Substitutions in a minibinder against MraZ

The target is MraZ, a bacterial transcriptional regulator. The site in question is a surface where strands meet helices, with hydrophobic side chains in the middle and acidic ones around the edge.

Target sequence: MVKNGVKWSKMDNPSTRSMDADSPSERFYAGEFRHSIDNKNRITIPSRWRRDRPEEFILLPEATHQFLLVMSPKEFAKMSSAAETNQNVSARDRRVFLRQLHSRAQHAGADRQGRLVLPEDLCRKLGLKGEVALVGGQGRFEIWNLQRWKRAHEEETPTYQHVAGVIGL

The starting design, a helical minibinder of 82 residues: GKEELIKLMKEFFLEAMKADPKEAKEILREAMRILSLYRKKYPDVYKQMNKAFFIFLPVLYADLSKETAEKIKNKVLEIVNQ

Predicted starting complex, target first:
């Protein structure tokens, strides 16, 4: 029985390793932007908020349905873990909260052009149609119905000004 | 079909549980991409597997004890096998 050796091959192509997805756990999404939702329920993530690779996000409607929270899977896992260990809440209430959290959260991916597809049911529930506000924050950003954001911004300005005064801003 | 989607999602979760965290993240990213295509057509399957995914996430992204990670994996298995 004759066994042929493996043909030598010239693999001269550079290695195309995917970028490691693990980044600093804290992202700061600076600023506020106004965008339109297109006819496929997509919004463009501002370029200042994007990485140089496709990103995955977790969508979570805020508890009173005022806006949509958008965070990385890592930030979501950190929040979920912190909720599991919180001793200011009874074990029963933690269990209920986590059940609801997991059932309300949805995964979403950004496409190659940095567009994030929003599920239709979340758009309806939160009034995300036409123009929306993208509101920055620490470790997460928010997507608001534009009119609802204008009211919230106006209502929250006195509190912002008060605290700014207290801390010497 | 529906039963084929359920079987595919189960296979994704089982494979993610065996893989290291980096590989598991990629496996589940593809699983969730496929699942999202069927959210309207098979909403019960979507809800079931979406829940399993979020319960599983701390295994990938948090620093868990072996005991806690195994408890979570068993809970995920219960959900995907319902």
């Amino acid at each position: 029985m004759v066994k042929n050796g493996v043909k030598w091959s010239k693999m001269d192509n550079p290695s195309t390793r995917s970028m490691d997805a693990d980044s600093p756990s804290e992202r700061f999404y600076a600023g506020e932007f106004r965008h339109s939702i297109d006819n496929k329920n997509r919004i463009t993530i501002p370029s200042r908020w994007r990485r140089d690779r496709p990103e995955e996000f977790i969508l979570l409607p805020e508890a009173t349905h005022q806006f949509l929270l958008v965070m990385s899977p890592k930030e979501f896992a950190k929040m979920s873990s912190a909720a599991e260990t919180n001793q200011n809440v009874s074990a029963r209430d933690r269990r209920v909260f986590l059940r609801q959290l997991h059932s309300r959260a949805q995964h979403a991916g950004a496409d190659r052009q940095g567009r994030l597809v929003l599920p239709e049911d979340l758009c309806r529930k939160l009034g995300l149609k036409g123009e929306v506000a993208l509101v920055g924050g620490q470790g997460r950003f928010e997507i608001w119905n534009l009119q609802r954001w204008k009211r919230a911004h106006e209502e929250e300005t006195p509190t912002y000004q008060h605290v700014a005064g207290v801390i010497g801003l | 079909g529906k039963e084929e989607l359920i079987k595919l999602m189960k296979e994704f979760f089982l494979e993610a549980m065996k893989a290291d965290p980096k590989e598991a993240k990629e496996i589940l990213r593809e699983a969730m991409r496929i699942l999202s295509l069927y959210r309207k057509k098979y909403p019960d399957v979507y809800k079931q597997m979406n829940k399993a995914f979020f319960i599983f996430l701390p295994v990938l992204y948090a620093d868990l004890s072996k005991e806690t990670a195994e408890k979570i994996k068993n809970k995920v298995l219960e959900i995907v096998n319902q």

All structures and binding outcomes here are computed rather than measured.

At the start, binder helix 3 covers the middle of the site. Its F54 sits among target I58, F76, H102, A105, Q106 and H107, while its L57 and Y61 lie along the target helix bearing P73 to A77. From binder helix 2, R29, R39 and K40 form salt bridges with target E56, D121 and E120, respectively. Each design is made from the incumbent, the best design so far, and compared with it. Substitutions are always in the binder.

M32W+K40R ranks worse than the starting design. Methionine rests against target H107, and tryptophan also reaches I58, but arginine only grazes target E120, where lysine made a salt bridge. The binder shifts: its F53 and F54 leave target H107, and its L57 trades target F76 for P73. The bulky indole may be displacing helix 3, though either substitution could be responsible.

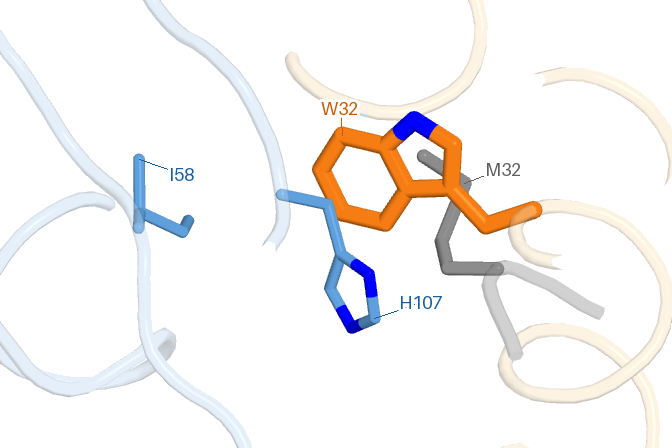
M32W beside target I58 and H107, with the old side chain in gray, the new one in orange and target residues in blue. Throughout, dashed lines are the polar contacts of just the one model drawn; a bond that most other predictions lack is treated as absent in the text.

R39V+K40Y lowers predicted affinity. Neither valine nor tyrosine has the charge to maintain the salt bridges to target D121 and E120. That loss is a plausible cause, but the calculation cannot place this binder reliably, so its new contacts are unknown.

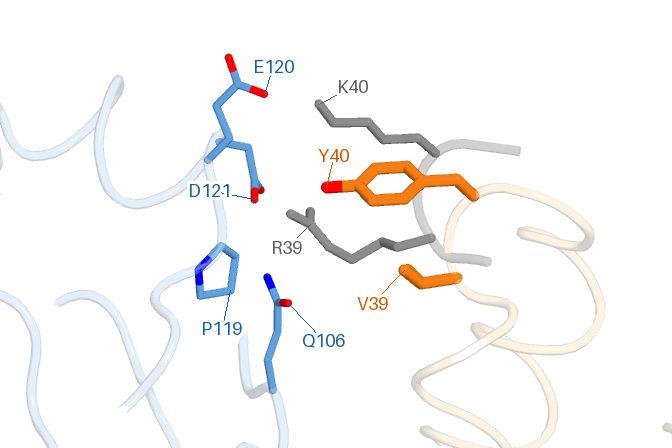
R39V+K40Y with target Q106, P119, E120 and D121.

R39K+I55S leaves the ranking about where it is and is not retained. Lysine preserves the salt bridge to target D121 and adds a hydrogen bond to Q106, while serine keeps little of isoleucine's contact with target H102. Either both changes are mild or their effects cancel.

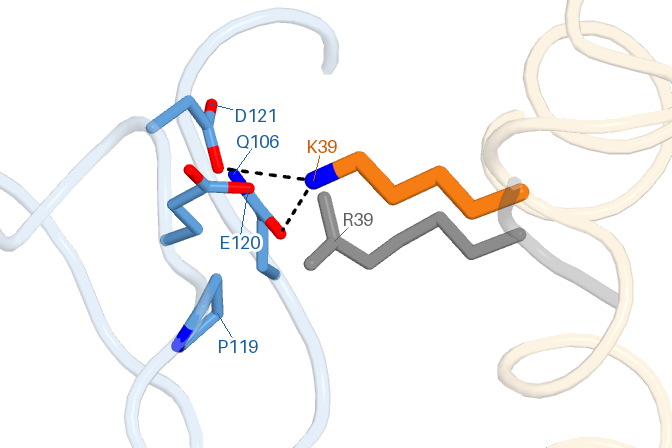
R39K with target Q106, P119, E120 and D121.

Y42N makes no appreciable difference to predicted affinity, and the incumbent stays. Neither side chain at this loop position engages the target consistently. The binder does move, bringing its E15 against target M1 and its K25 into a salt bridge with target D22 while its F54 leaves target H107, without net benefit.

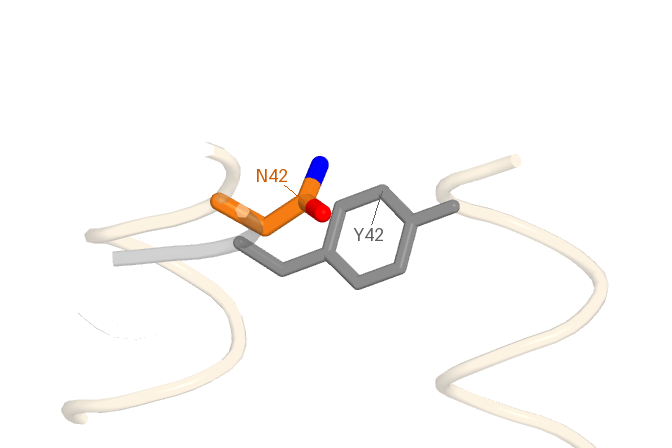
Y42N, with no target residue near enough to be drawn.

M32Y+K51L is strongly disfavored by the calculation. In the incumbent, M32 lies against target H107 and K51, on helix 3, just brushes target H102. The variant has no dependable model to compare. An aromatic residue at position 32 again accompanies a loss, which suggests limited room, although K51L could be contributing.

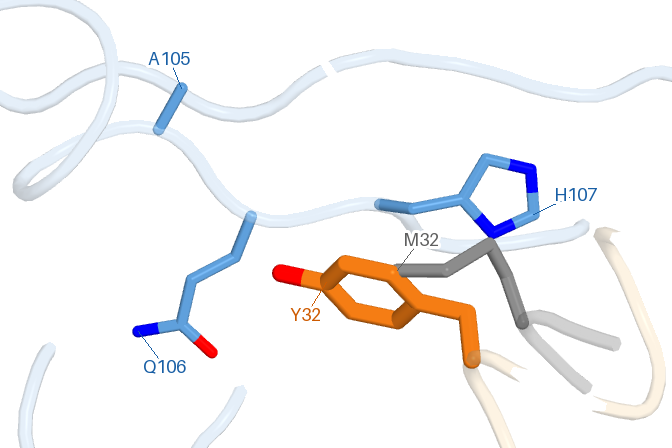
M32Y with target A105, Q106 and H107.

With Y46R, predicted affinity is lower. The helix 3 tyrosine hydrogen-bonds to target Q106, and with arginine the binder's position becomes uncertain. Arginine can also donate hydrogen bonds, so the missing ring or the added charge may be what matters.

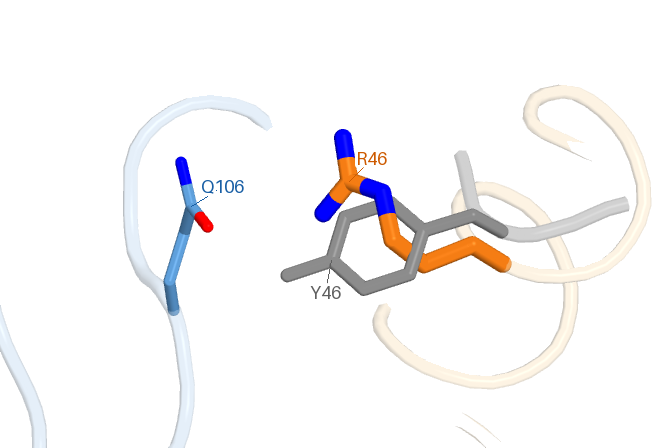
Y46R with target Q106.

Y61L ranks far worse. Tyrosine, at the end of helix 3, spreads across target P73, K74 and A77. No convincing complex emerges with leucine, which probably lacks the reach and flat face to cover that stretch of helix.

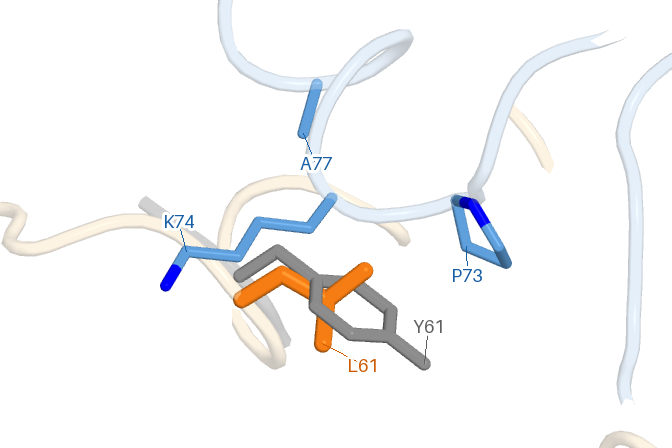
Y61L with target P73, K74 and A77.

F54Y sharply lowers predicted affinity. Phenylalanine is surrounded by target I58, F76, H102 and A105 through H107, and adding a single hydroxyl leaves the binder without a well-defined placement. The likely reading is that this pocket has no room for a longer side chain, or no partner for a buried polar group.

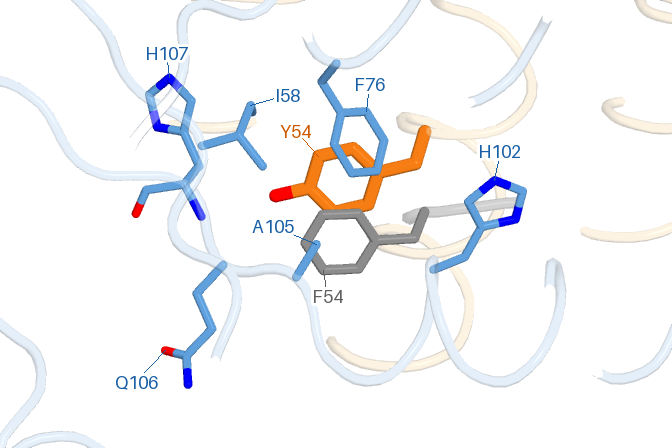
F54Y with target I58, F76, H102, A105, Q106 and H107.

E26K+F53Y ranks far better and replaces the starting design as the incumbent. Position 26, on helix 2, has no lasting contact before or after, and both rings at 53 lean on target H107. Elsewhere, binder L57 picks up target P73 and binder F54 loses target H107. The new hydroxyl could find a polar partner near target E56, and lysine could complement the site's acidic edge from a distance, but this pair does not separate the two.

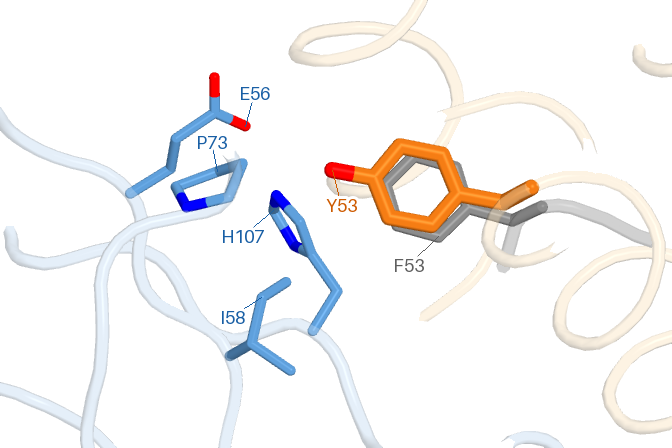
F53Y with target E56, I58, P73 and H107.

L57F+P58T gives much lower predicted affinity than the new incumbent. Leucine contacts target P73 and F76, and phenylalanine adds I58 and A77, while neither residue at 58 holds a contact. The binder shifts, its R29 pairing with target E56 and its Y61 coming off target K74. The larger ring may wedge the helices apart, or replacing proline may reshape helix 3. Touching more of the target need not mean fitting it better.

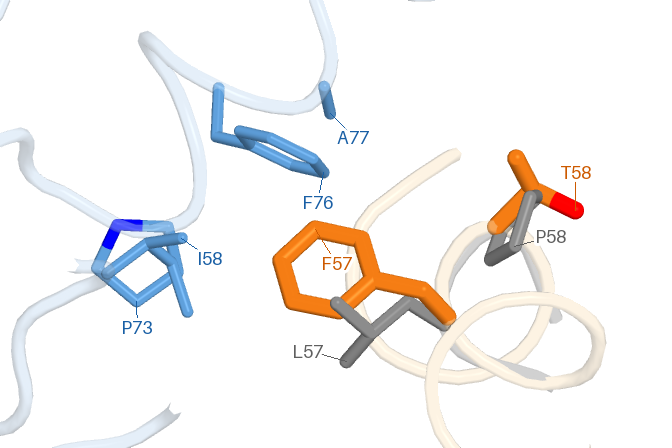
L57F+P58T with target I58, P73, F76 and A77, the old binder superimposed on the new pose.

The calculation heavily disfavors L57K. Leucine's nonpolar contact with target P73 and F76 gives way to a complex too uncertain to interpret. Presumably lysine would have to shed water from its charge against a surface that offers no compensation.

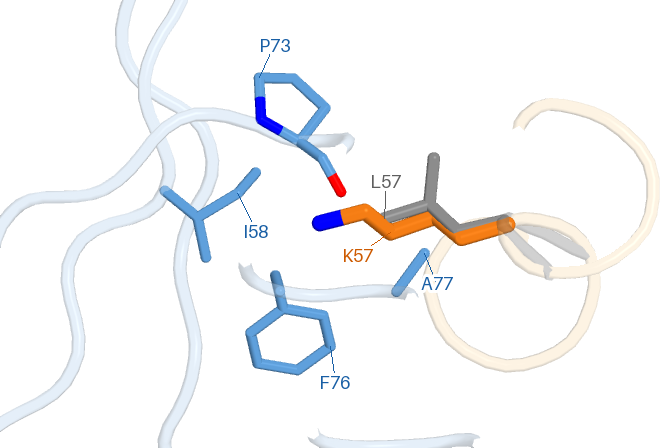
L57K with target I58, P73, F76 and A77, the variant superimposed on the earlier design's pose.

F54V raises predicted affinity and is carried forward. Valine keeps target F76, H102 and A105 but gives up I58 and Q106. As the binder resettles, its N50 gains a hydrogen bond to the backbone of target H107, its R39 meets target P119, and its R29 forms a salt bridge with target E56. The smaller side chain seems to let its neighbors seat better, which would also fit the poor result with tyrosine.

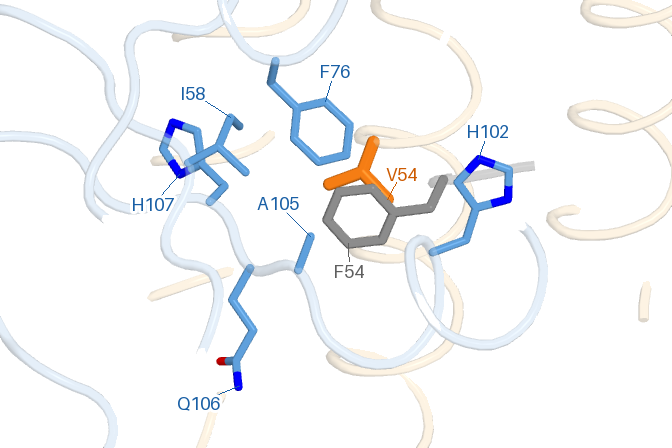
F54V with target I58, F76, H102, A105, Q106 and H107.

Y53F+A69I ranks worse. The ring at 53 stays against target H107, and position 69, on helix 4, has no stable contact in either form, so the contacts do not explain the drop. Tyrosine at 53 has now been on the better side of two comparisons, which points to its hydroxyl, though each includes a second substitution.

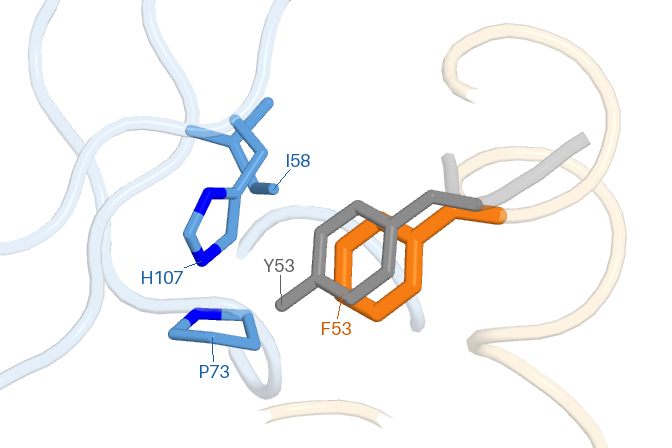
Y53F with target I58, P73 and H107.

V54I+E70F ranks about level with the incumbent and is not kept. Isoleucine retains valine's partners and extends to target I58 and Q106, but the binder moves, taking its L57 off target P73 and its P58 off target A77. Position 70 stays out of the interface. The gains and losses may simply balance.

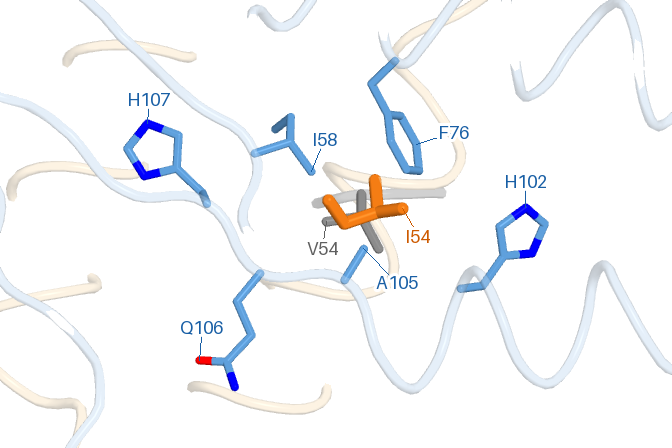
V54I with target I58, F76, H102, A105, Q106 and H107.

Y46W+A62L is favored by the calculation and becomes the incumbent. Tryptophan lies against target Q106 in place of tyrosine's hydrogen bond. In the loop after helix 3, alanine scarcely reaches target A77 and S81, whereas leucine settles onto A77 and K78. The pose adjusts, and binder Y61 leaves target A77. Both new side chains offer more nonpolar surface, and either or both could account for the gain.

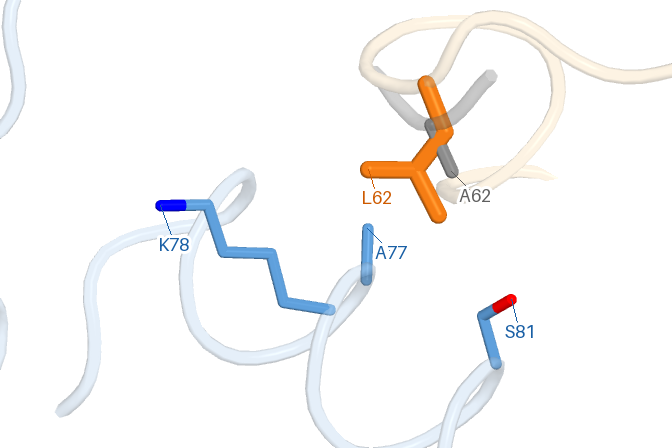
A62L with target A77, K78 and S81, the old binder superimposed on the new pose.

With R29V+R39M, predicted affinity is essentially unchanged, so both arginines stay. Valine still touches target E56 but cannot form the salt bridge. Methionine only skims target Q106, where arginine made a hydrogen bond and also reached P119. In the shifted complex, binder W46 leaves target Q106, while binder R33 takes over the salt bridge to target E56, hydrogen-bonds to the E55 backbone and contacts G109. This neighboring arginine may be covering the loss.

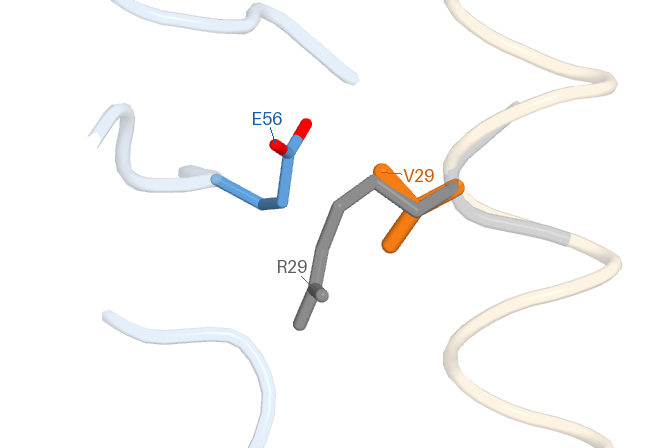
R29V with target E56, the old binder superimposed on the new pose.

A31G+S36T is neither favored nor disfavored, and the incumbent stands. Both positions are on helix 2, and neither original residue makes a persistent contact. The pose changes, but glycine remains uninvolved and threonine makes only glancing contact with target H107.

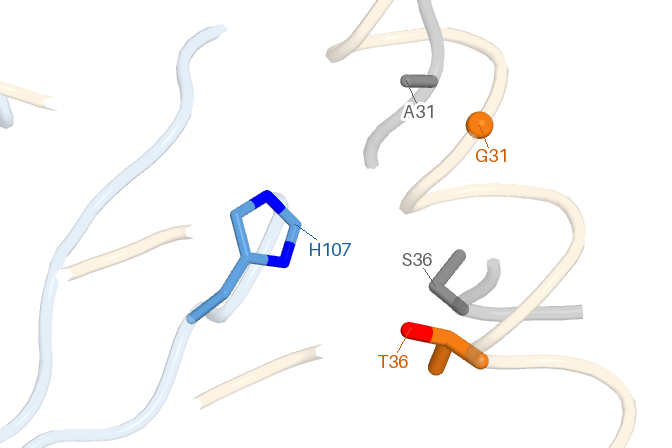
A31G+S36T with target H107.

L8H+F12Y ranks about the same and is not adopted. Although the binder shifts, these helix 1 positions have no regular target partner before or after, consistent with their small influence on the ranking.

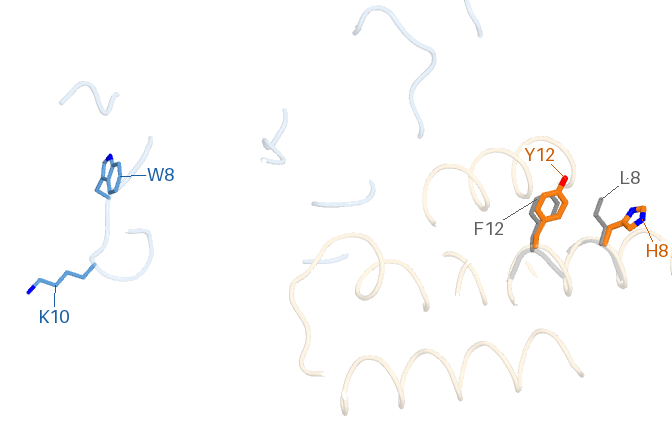
L8H+F12Y with target W8 and K10.

The best design overall carries E26K+Y46W+F53Y+F54V+A62L. It ranks far better than the start, and its interface is predicted with confidence.

Final sequence: GKEELIKLMKEFFLEAMKADPKEAKKILREAMRILSLYRKKYPDVWKQMNKAYVIFLPVLYLDLSKETAEKIKNKVLEIVNQ

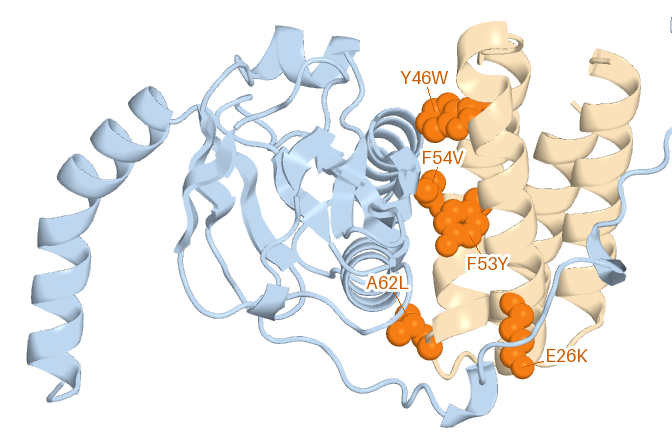
The whole final complex, with the target in pale blue, the binder in pale orange and side chains that differ from the start as orange spheres.

Against this target, the predictions favor an interface carried by binder helix 3, with side chains of the appropriate size. Position 54 does best with a compact hydrophobic residue, valine or apparently isoleucine, facing target F76, H102 and A105. Leucine suits position 57, against target I58, P73 and F76, and tyrosine suits 61, over target P73 and K74. Polar contacts flank this core: in the final model, binder Y53 rests on target H107 and hydrogen-bonds to E56, while binder N50 bonds to the backbone of target A105 and H107. The best design also has an aromatic residue at 46 against target Q106 and leucine at 62 against target A77 and K78. Y46W and A62L are only tested together, however, just as F53Y arrives with E26K.

The predictions disfavor tyrosine at 54, lysine at 57, leucine at 61 and arginine at 46. On the weaker evidence of paired substitutions, they also argue against large aromatics at 32, phenylalanine at 57 combined with threonine at 58, and replacing both basic residues at 39 and 40. Helix 2 otherwise appears adaptable, probably so long as some basic side chains still face the target's acidic edge.